The target is the 2Fe-2S iron-sulfur cluster binding domain-containing protein from Myxococcia.

Target sequence: MATVRFLNTDDGEVEVEVPLGTSLLEAAQKAHAPEGSACGGVCACSTCHVHVKKGLNLLSEMEDEENDILDKAFDVEAVSRLGCQAKVEREGVLEVVITRESYETWYNEHPKERHARDERIKLTGSPRTRP

Starting binder: DVVEIIIQILENIIQKAKPGIKTARQQRRLRRRIIRQLRQLREAGIISEKQYDFLKDFFSIKILKLL

Modelled complex:
């Protein structure tokens, strides 16, 4: 098992425990973190782009297809991965930041949740689902 | 020993590349290149899985500090 901590969800830091072989996109789905996936996780787009602030070496190696997409992505950093391609291969703690593109893509894909978030912001000034 | 030789070779490659590393994208590509070489050495049986994990961590720290 590995701990995947998403640092910048609408509820702040959220973490989940996942078995080895789990992708960061699957971990985000388990954590209910807004990591988008416009191509459905088939490595055809950069909308699952995350920054792995801790534990980058616990993940599977970046293959050529992922590298090619990241070479053209927005906000690329040395710790960039595509969440659908990066699978946890060693136990430990990962700290993951969801990129702005990925966050916006998730809400574009989930308009009912976007509306609910916008209402929470209007009513409370915060996107949090918990007070 | 084999780990010391690998460290000397890869540190030399990193130092020669260092003046050309100006962006996070270049830094990411250098790290990927170095780690792929370590993976090849592990697959060839030249280093163990534990040595691979150590060297991967060692070089990632060096490369991520270049900017």

Every structure here is predicted, and every verdict on binding is computed from those structures rather than measured.

## Candidate 1

We begin with binder Arg32 to Lys in helix 2, plus Lys56 to Arg, Asp57 to Glu and Leu64 to Val in helix 3. Predicted affinity falls sharply, and no reliable complex emerges. In the parent sequence, Arg32 pairs with target Asp64, and Asp57 with target Arg90. The swaps preserve charge, so side-chain shape may matter, though we cannot single one out.

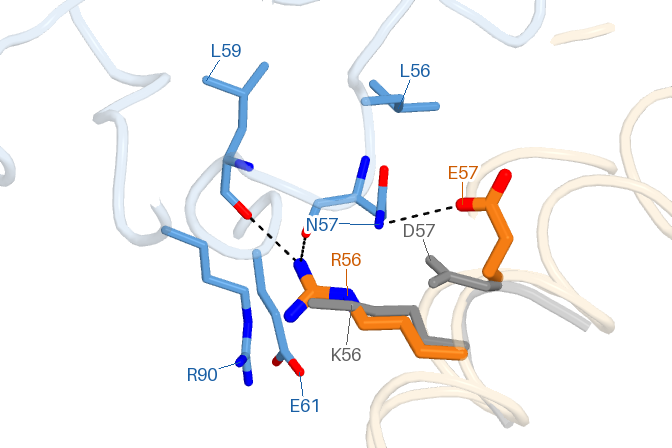
Binder Lys56 to Arg and Asp57 to Glu near target Asn57 and Arg90, with old side chains gray, new ones orange and target residues blue. Each close-up shows one of several predicted models, with close polar atoms joined by dashes; the description keeps to bonds found in a majority of the models.

## Candidate 2

Swapping Arg29 to Glu in the binder's helix 2 is predicted to be harmless. The arginine only grazes target Asp71, while the glutamate hydrogen-bonds to target Asn67. Binder Arg25 gains a salt bridge to Asp71 but loses backbone hydrogen bonds, so the changes may cancel. The parent sequence stays.

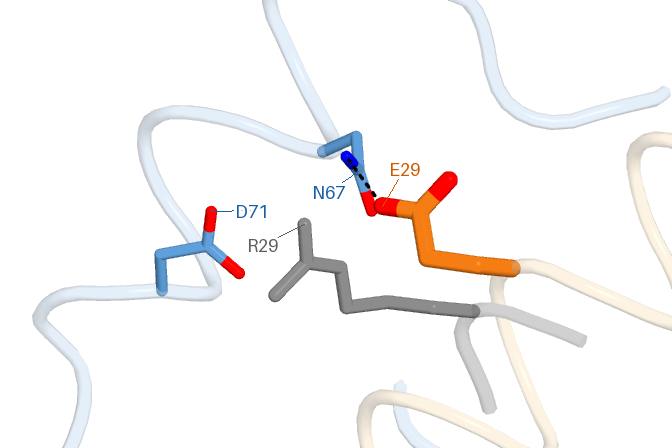
Binder Arg29 to Glu, with target Asn67 and Asp71.

## Candidate 3

In the same helix, Arg28 to Tyr with Arg29 to Val is strongly disfavored by the calculation. The binder has no dependable placement. Arg28 normally lies against target Met62 and Ala78, hydrogen-bonds to Asn67 and pairs with Asp71. Tyrosine cannot supply that charge, making it the likelier cause, since position 29 has already tolerated a change.

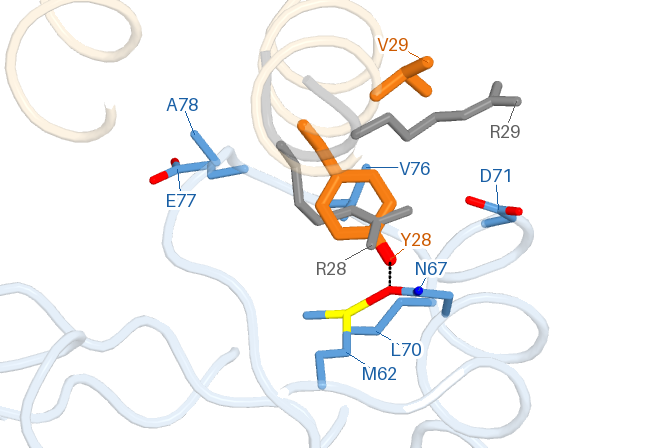
Binder Arg28 to Tyr and Arg29 to Val, near target Met62, Asn67, Asp71 and Ala78.

## Candidate 4

On its own, Asp57 to Leu in the binder's helix 3 is expected to reduce affinity greatly. The model cannot settle on a complex. Aspartate hydrogen-bonds to target Asn57 and forms a salt bridge with Arg90. Leucine can do neither, which suggests this spot needs a polar partner.

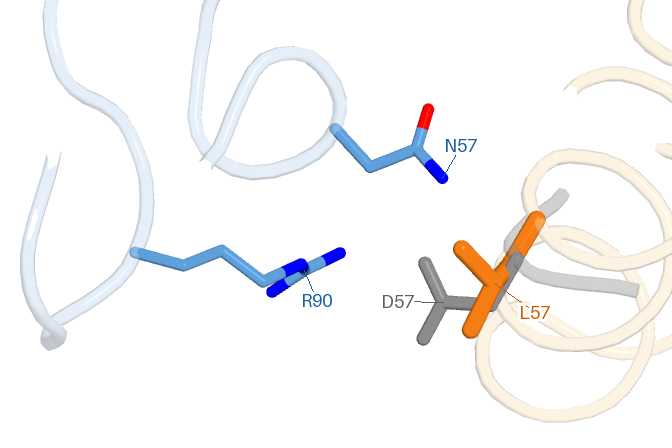
Binder Asp57 to Leu, with target Asn57 and Arg90.

## Candidate 5

Now take Arg31 to Asn and Arg39 to Glu in helix 2, with Asp53 to Glu and Leu64 to Met in helix 3. The set is predicted to be very harmful, and the binder's position becomes uncertain. Arg39 sits by target Glu61 and Glu63, where a glutamate would plausibly be repelled, but the other swaps also alter interface residues.

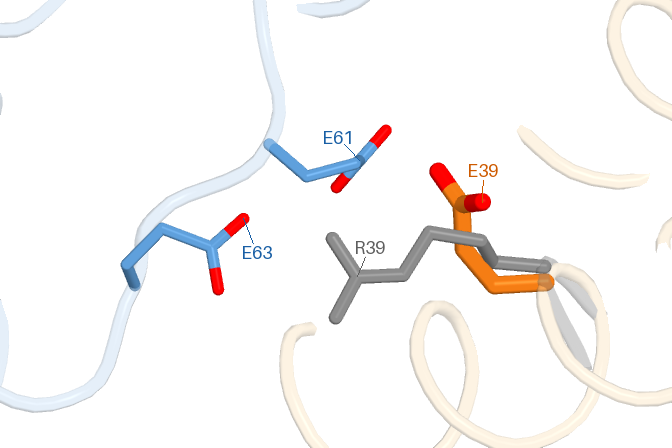
Binder Arg39 to Glu, laid onto the earlier design's pose, near target Glu61 and Glu63.

## Candidate 6

With Lys16 to Arg, Leu41 to Tyr, Asp53 to Phe and Lys62 to Ile, spread over the binder's helices, predicted affinity is about unchanged. Only position 53 steadily touches the target. Phenylalanine gives up the salt bridge to target Arg90 but still rests against it, and binder Lys56 no longer sits close to that like charge. These effects may balance, and nothing is carried forward.

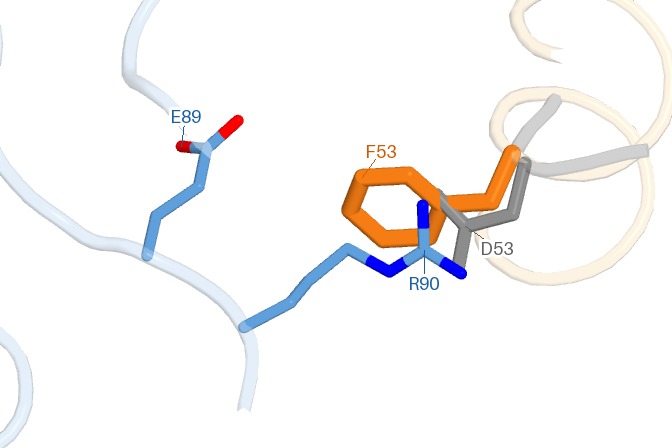
Binder Asp53 to Phe, with target Glu89 and Arg90.

## Candidate 7

Arg39 to Leu, alone in the binder's helix 2, is predicted to diminish binding. No trustworthy arrangement is found. Leucine might still lean on target Glu61, but it cannot replace the salt bridge to Glu63, so this acidic loop appears to prefer a positive neighbor.

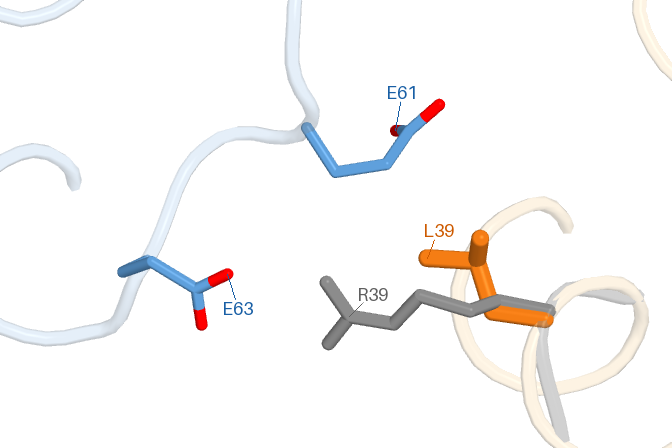
Binder Arg39 to Leu, laid onto the earlier design's pose, beside target Glu61 and Glu63.

## Candidate 8

Here Arg25 to Glu in helix 2 joins Asp53 to Glu, Asp57 to Tyr and Ser60 to Glu in helix 3. Predicted affinity falls steeply, leaving no credible complex. Binder Arg25 donates hydrogen bonds to the target backbone at Leu70, Asp71 and Ala73, which glutamate cannot do. Asp57 is also gone, so several explanations compete.

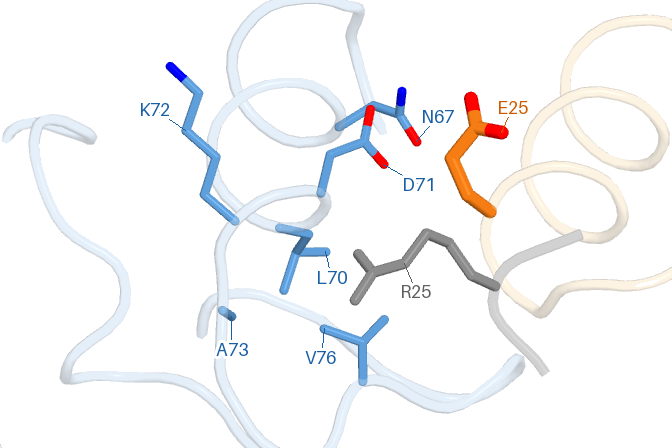
Binder Arg25 to Glu, near target Leu70, Asp71, Ala73 and Val76.

## Candidate 9

Ser60 to Thr, in the binder's helix 3, is predicted to boost binding. Both residues hydrogen-bond to target Asn57. The added methyl may adjust the local fit, and binder Lys56 is no longer close to target Arg90, but the contacts offer no clear explanation. This becomes the parent sequence.

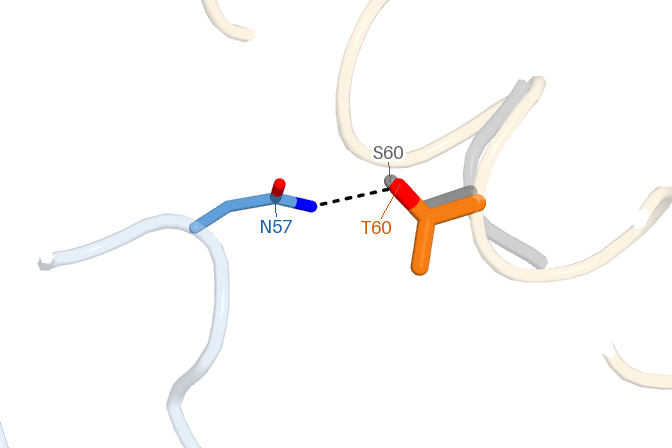
Binder Ser60 to Thr, with target Asn57.

## Candidate 10

Back in helix 2, Arg31 to Tyr with Ile35 to Met is expected to enhance affinity greatly. Tyrosine drops the arginine's hydrogen bond to target Asn57 but stays against Leu56, a hydrophobic surface that may suit a ring. Methionine only brushes target Glu61, where isoleucine sat snugly. Binder Arg28 now reaches target Leu70, and Thr60 trades its hydrogen bond with Asn57 for simple contact. We cannot divide the credit, and both swaps enter the parent sequence.

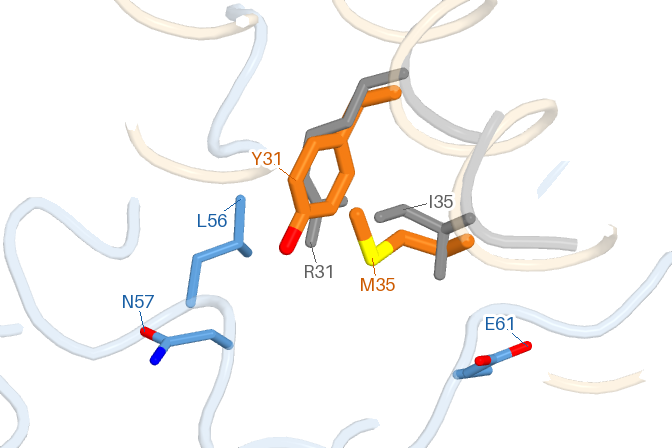
Binder Arg31 to Tyr and Ile35 to Met, with target Leu56, Asn57 and Glu61.

## Candidate 11

The calculation disfavors Asp53 to Met in the binder's helix 3. Methionine still touches target Arg90, but the salt bridge disappears. That loss probably matters here, although phenylalanine was tolerated on an earlier parent sequence alongside other swaps.

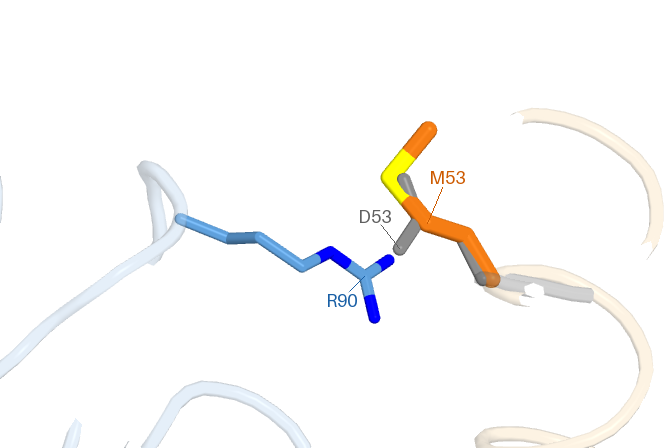
Binder Asp53 to Met, with target Arg90.

## Candidate 12

Pairing Asp53 to Tyr with Lys65 to Ala, both in helix 3, is also predicted to be harmful. Position 65 has no lasting target contact either way. Tyrosine lies against target Arg90 without pairing with its charge, while binder Arg39 loses its salt bridge to target Glu63 and Tyr52 its hydrogen bond to Glu61. The cost may therefore extend beyond the swapped site.

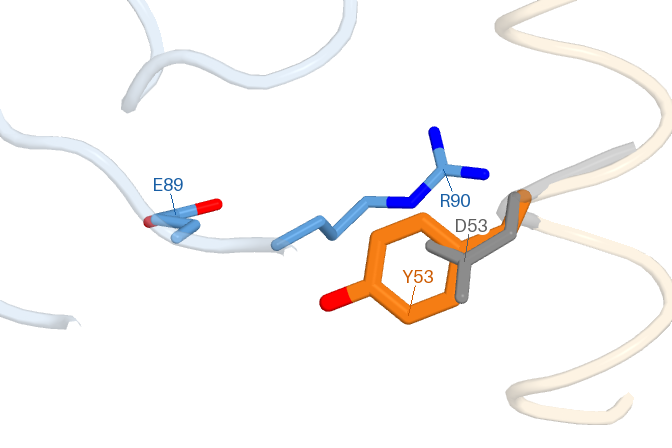
Binder Asp53 to Tyr, with target Glu89 and Arg90.

## Candidate 13

For Arg28 to Ala with Arg32 to Leu in helix 2, predicted affinity falls a long way. The model finds no convincing fit. These binder arginines pair with target Asp71 and Asp64 respectively, and neither replacement offers a charge or a side-chain hydrogen bond. This candidate cannot tell us which loss matters more.

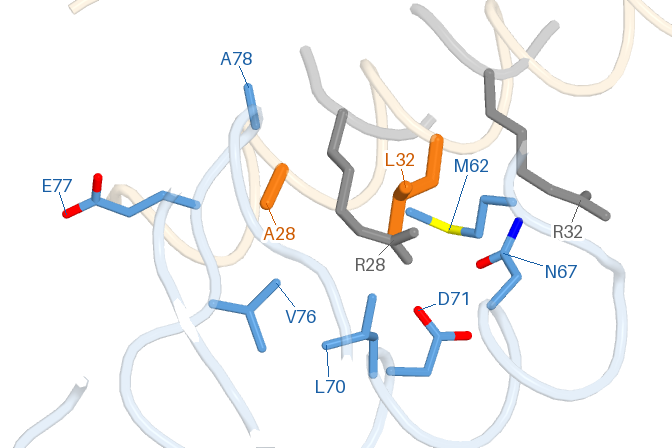
Binder Arg28 to Ala and Arg32 to Leu, near target Met62, Asn67, Leu70 and Asp71.

## Candidate 14

Lys22 to Arg, in a binder loop, is expected to leave affinity much as it is. Neither residue holds a contact with the target, and the charge is the same. We keep the lysine.

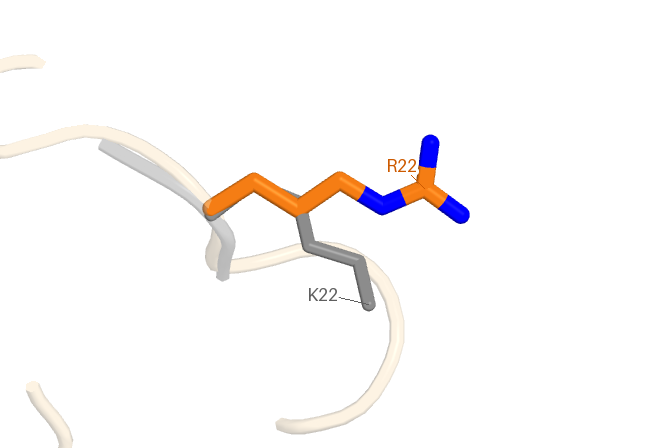
Binder Lys22 to Arg, with no target residue close enough to draw.

## Candidate 15

By itself, Arg28 to Phe in helix 2 is predicted to diminish binding severely. The ring nestles among target Met62, Leu70, Val76 and Ala78, but the hydrogen bond to Asn67 and salt bridge to Asp71 vanish. Binder Arg32 also loses its polar links. Broad packing apparently cannot replace what arginine offers here.

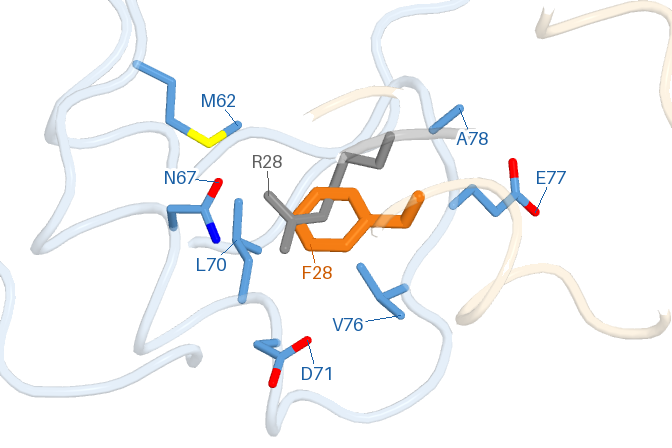
Binder Arg28 to Phe, among target Met62, Asn67, Leu70, Asp71, Val76 and Ala78.

## Candidate 16

One helical turn along, Arg32 to Val is predicted to be harmless. Valine still touches target Met62 and Asn67, though the backbone hydrogen bond and the salt bridge to Asp64 go. Binder Arg28 exchanges its Asp71 salt bridge for a hydrogen bond to the backbone of target Ser80, perhaps compensating. This points toward Arg28 as the larger loss in candidate 13. The parent sequence keeps Arg32.

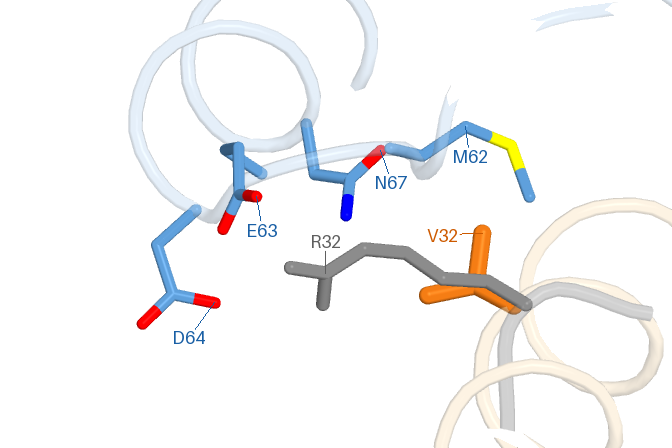
Binder Arg32 to Val, with target Met62, Glu63, Asp64 and Asn67.

## Candidate 17

Together, Arg25 to Met and Arg28 to Gln in helix 2, with Tyr52 to Glu and Asp53 to Gly in helix 3, are expected to reduce affinity. Methionine stays against target Val76 but makes no backbone hydrogen bonds. Glutamine bonds to the target backbone at Glu77 and Ser80 in place of Asn67 and Asp71. Position 52 lets go of target Glu61, and glycine scarcely reaches Arg90. Any of these losses could contribute.

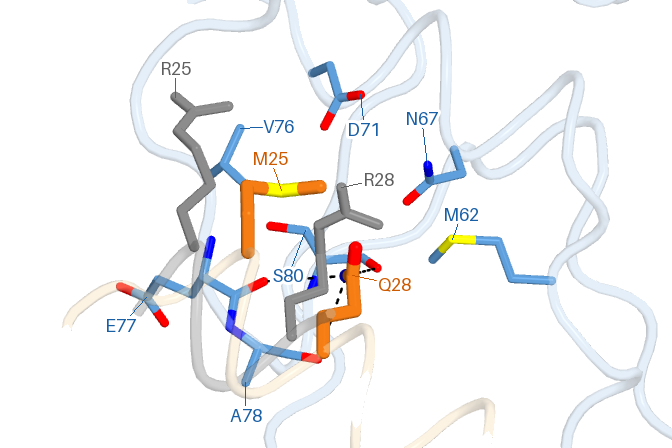
Binder Arg28 to Gln and Arg25 to Met, near target Asp71, Val76, Glu77 and Ser80.

## Candidate 18

Lys18 to Arg in helix 1, Gln27 to Val in helix 2, and Tyr52 to Arg and Lys56 to Met in helix 3 are jointly favored by the calculation. Position 18 stays clear of the target, valine keeps the contact with target Ala78, and position 52 loses its hydrogen bond to Glu61. Methionine removes a positive charge beside target Arg90, plausibly easing repulsion. Binder Arg36 takes over pairing with Glu61 from Arg39, which also leaves Glu63 and bonds to the backbone of target Leu59. No swap is isolated, and all are kept.

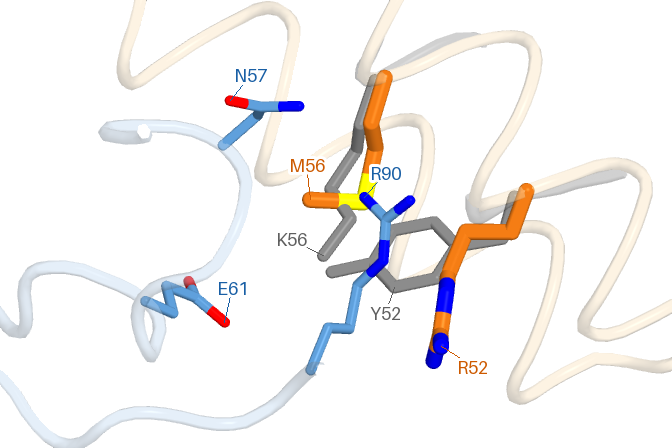
Binder Lys56 to Met and Tyr52 to Arg, with target Asn57, Glu61 and Arg90.

## What this target wants

Candidate 18 is the best design overall, combining its swaps with those of candidates 9 and 10. It has a confidently modelled interface and is predicted to bind far better than the start.

Final binder: DVVEIIIQILENIIQKARPGIKTARQVRRLYRRIMRQLRQLREAGIISEKQRDFLMDFFTIKILKLL

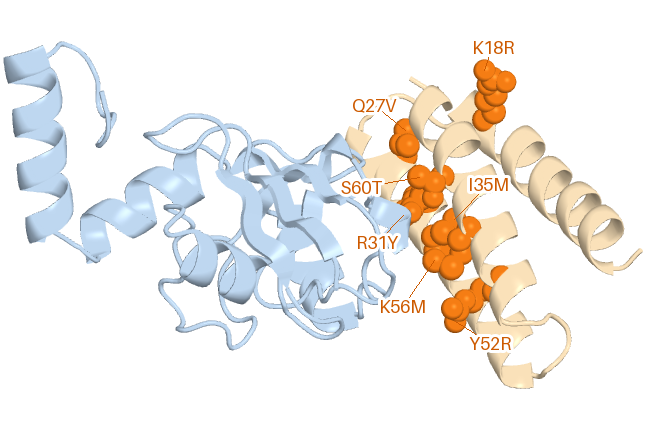
The final complex, with the target pale blue, the binder pale orange and side chains that differ from the start as orange spheres.

The predictions favor a positive helix 2 facing the target's acidic surface. The strongest case is for binder Arg28, which combines packing with polar bonds to target Asn67 and Asp71. Arg39 is favored over leucine beside the acidic loop. Arg25 and Arg36 add polar contacts, though neither was tested alone, while positions 29 and 32 are more forgiving.

On helix 3, the predictions favor aspartates at binder positions 57 and, less strictly, 53, facing target Arg90, along with threonine at 60. Tyr31 and Leu64 cover target Leu56. The evidence for Tyr31, Met35, Val27 and an uncharged position 56 comes only from combined swaps.

The predictions argue against replacing Arg28 with an aromatic ring, or trading the charges at 39 and 57 for hydrophobic side chains. Even a swap that packs more widely can lower predicted affinity when it gives up well-placed polar contacts.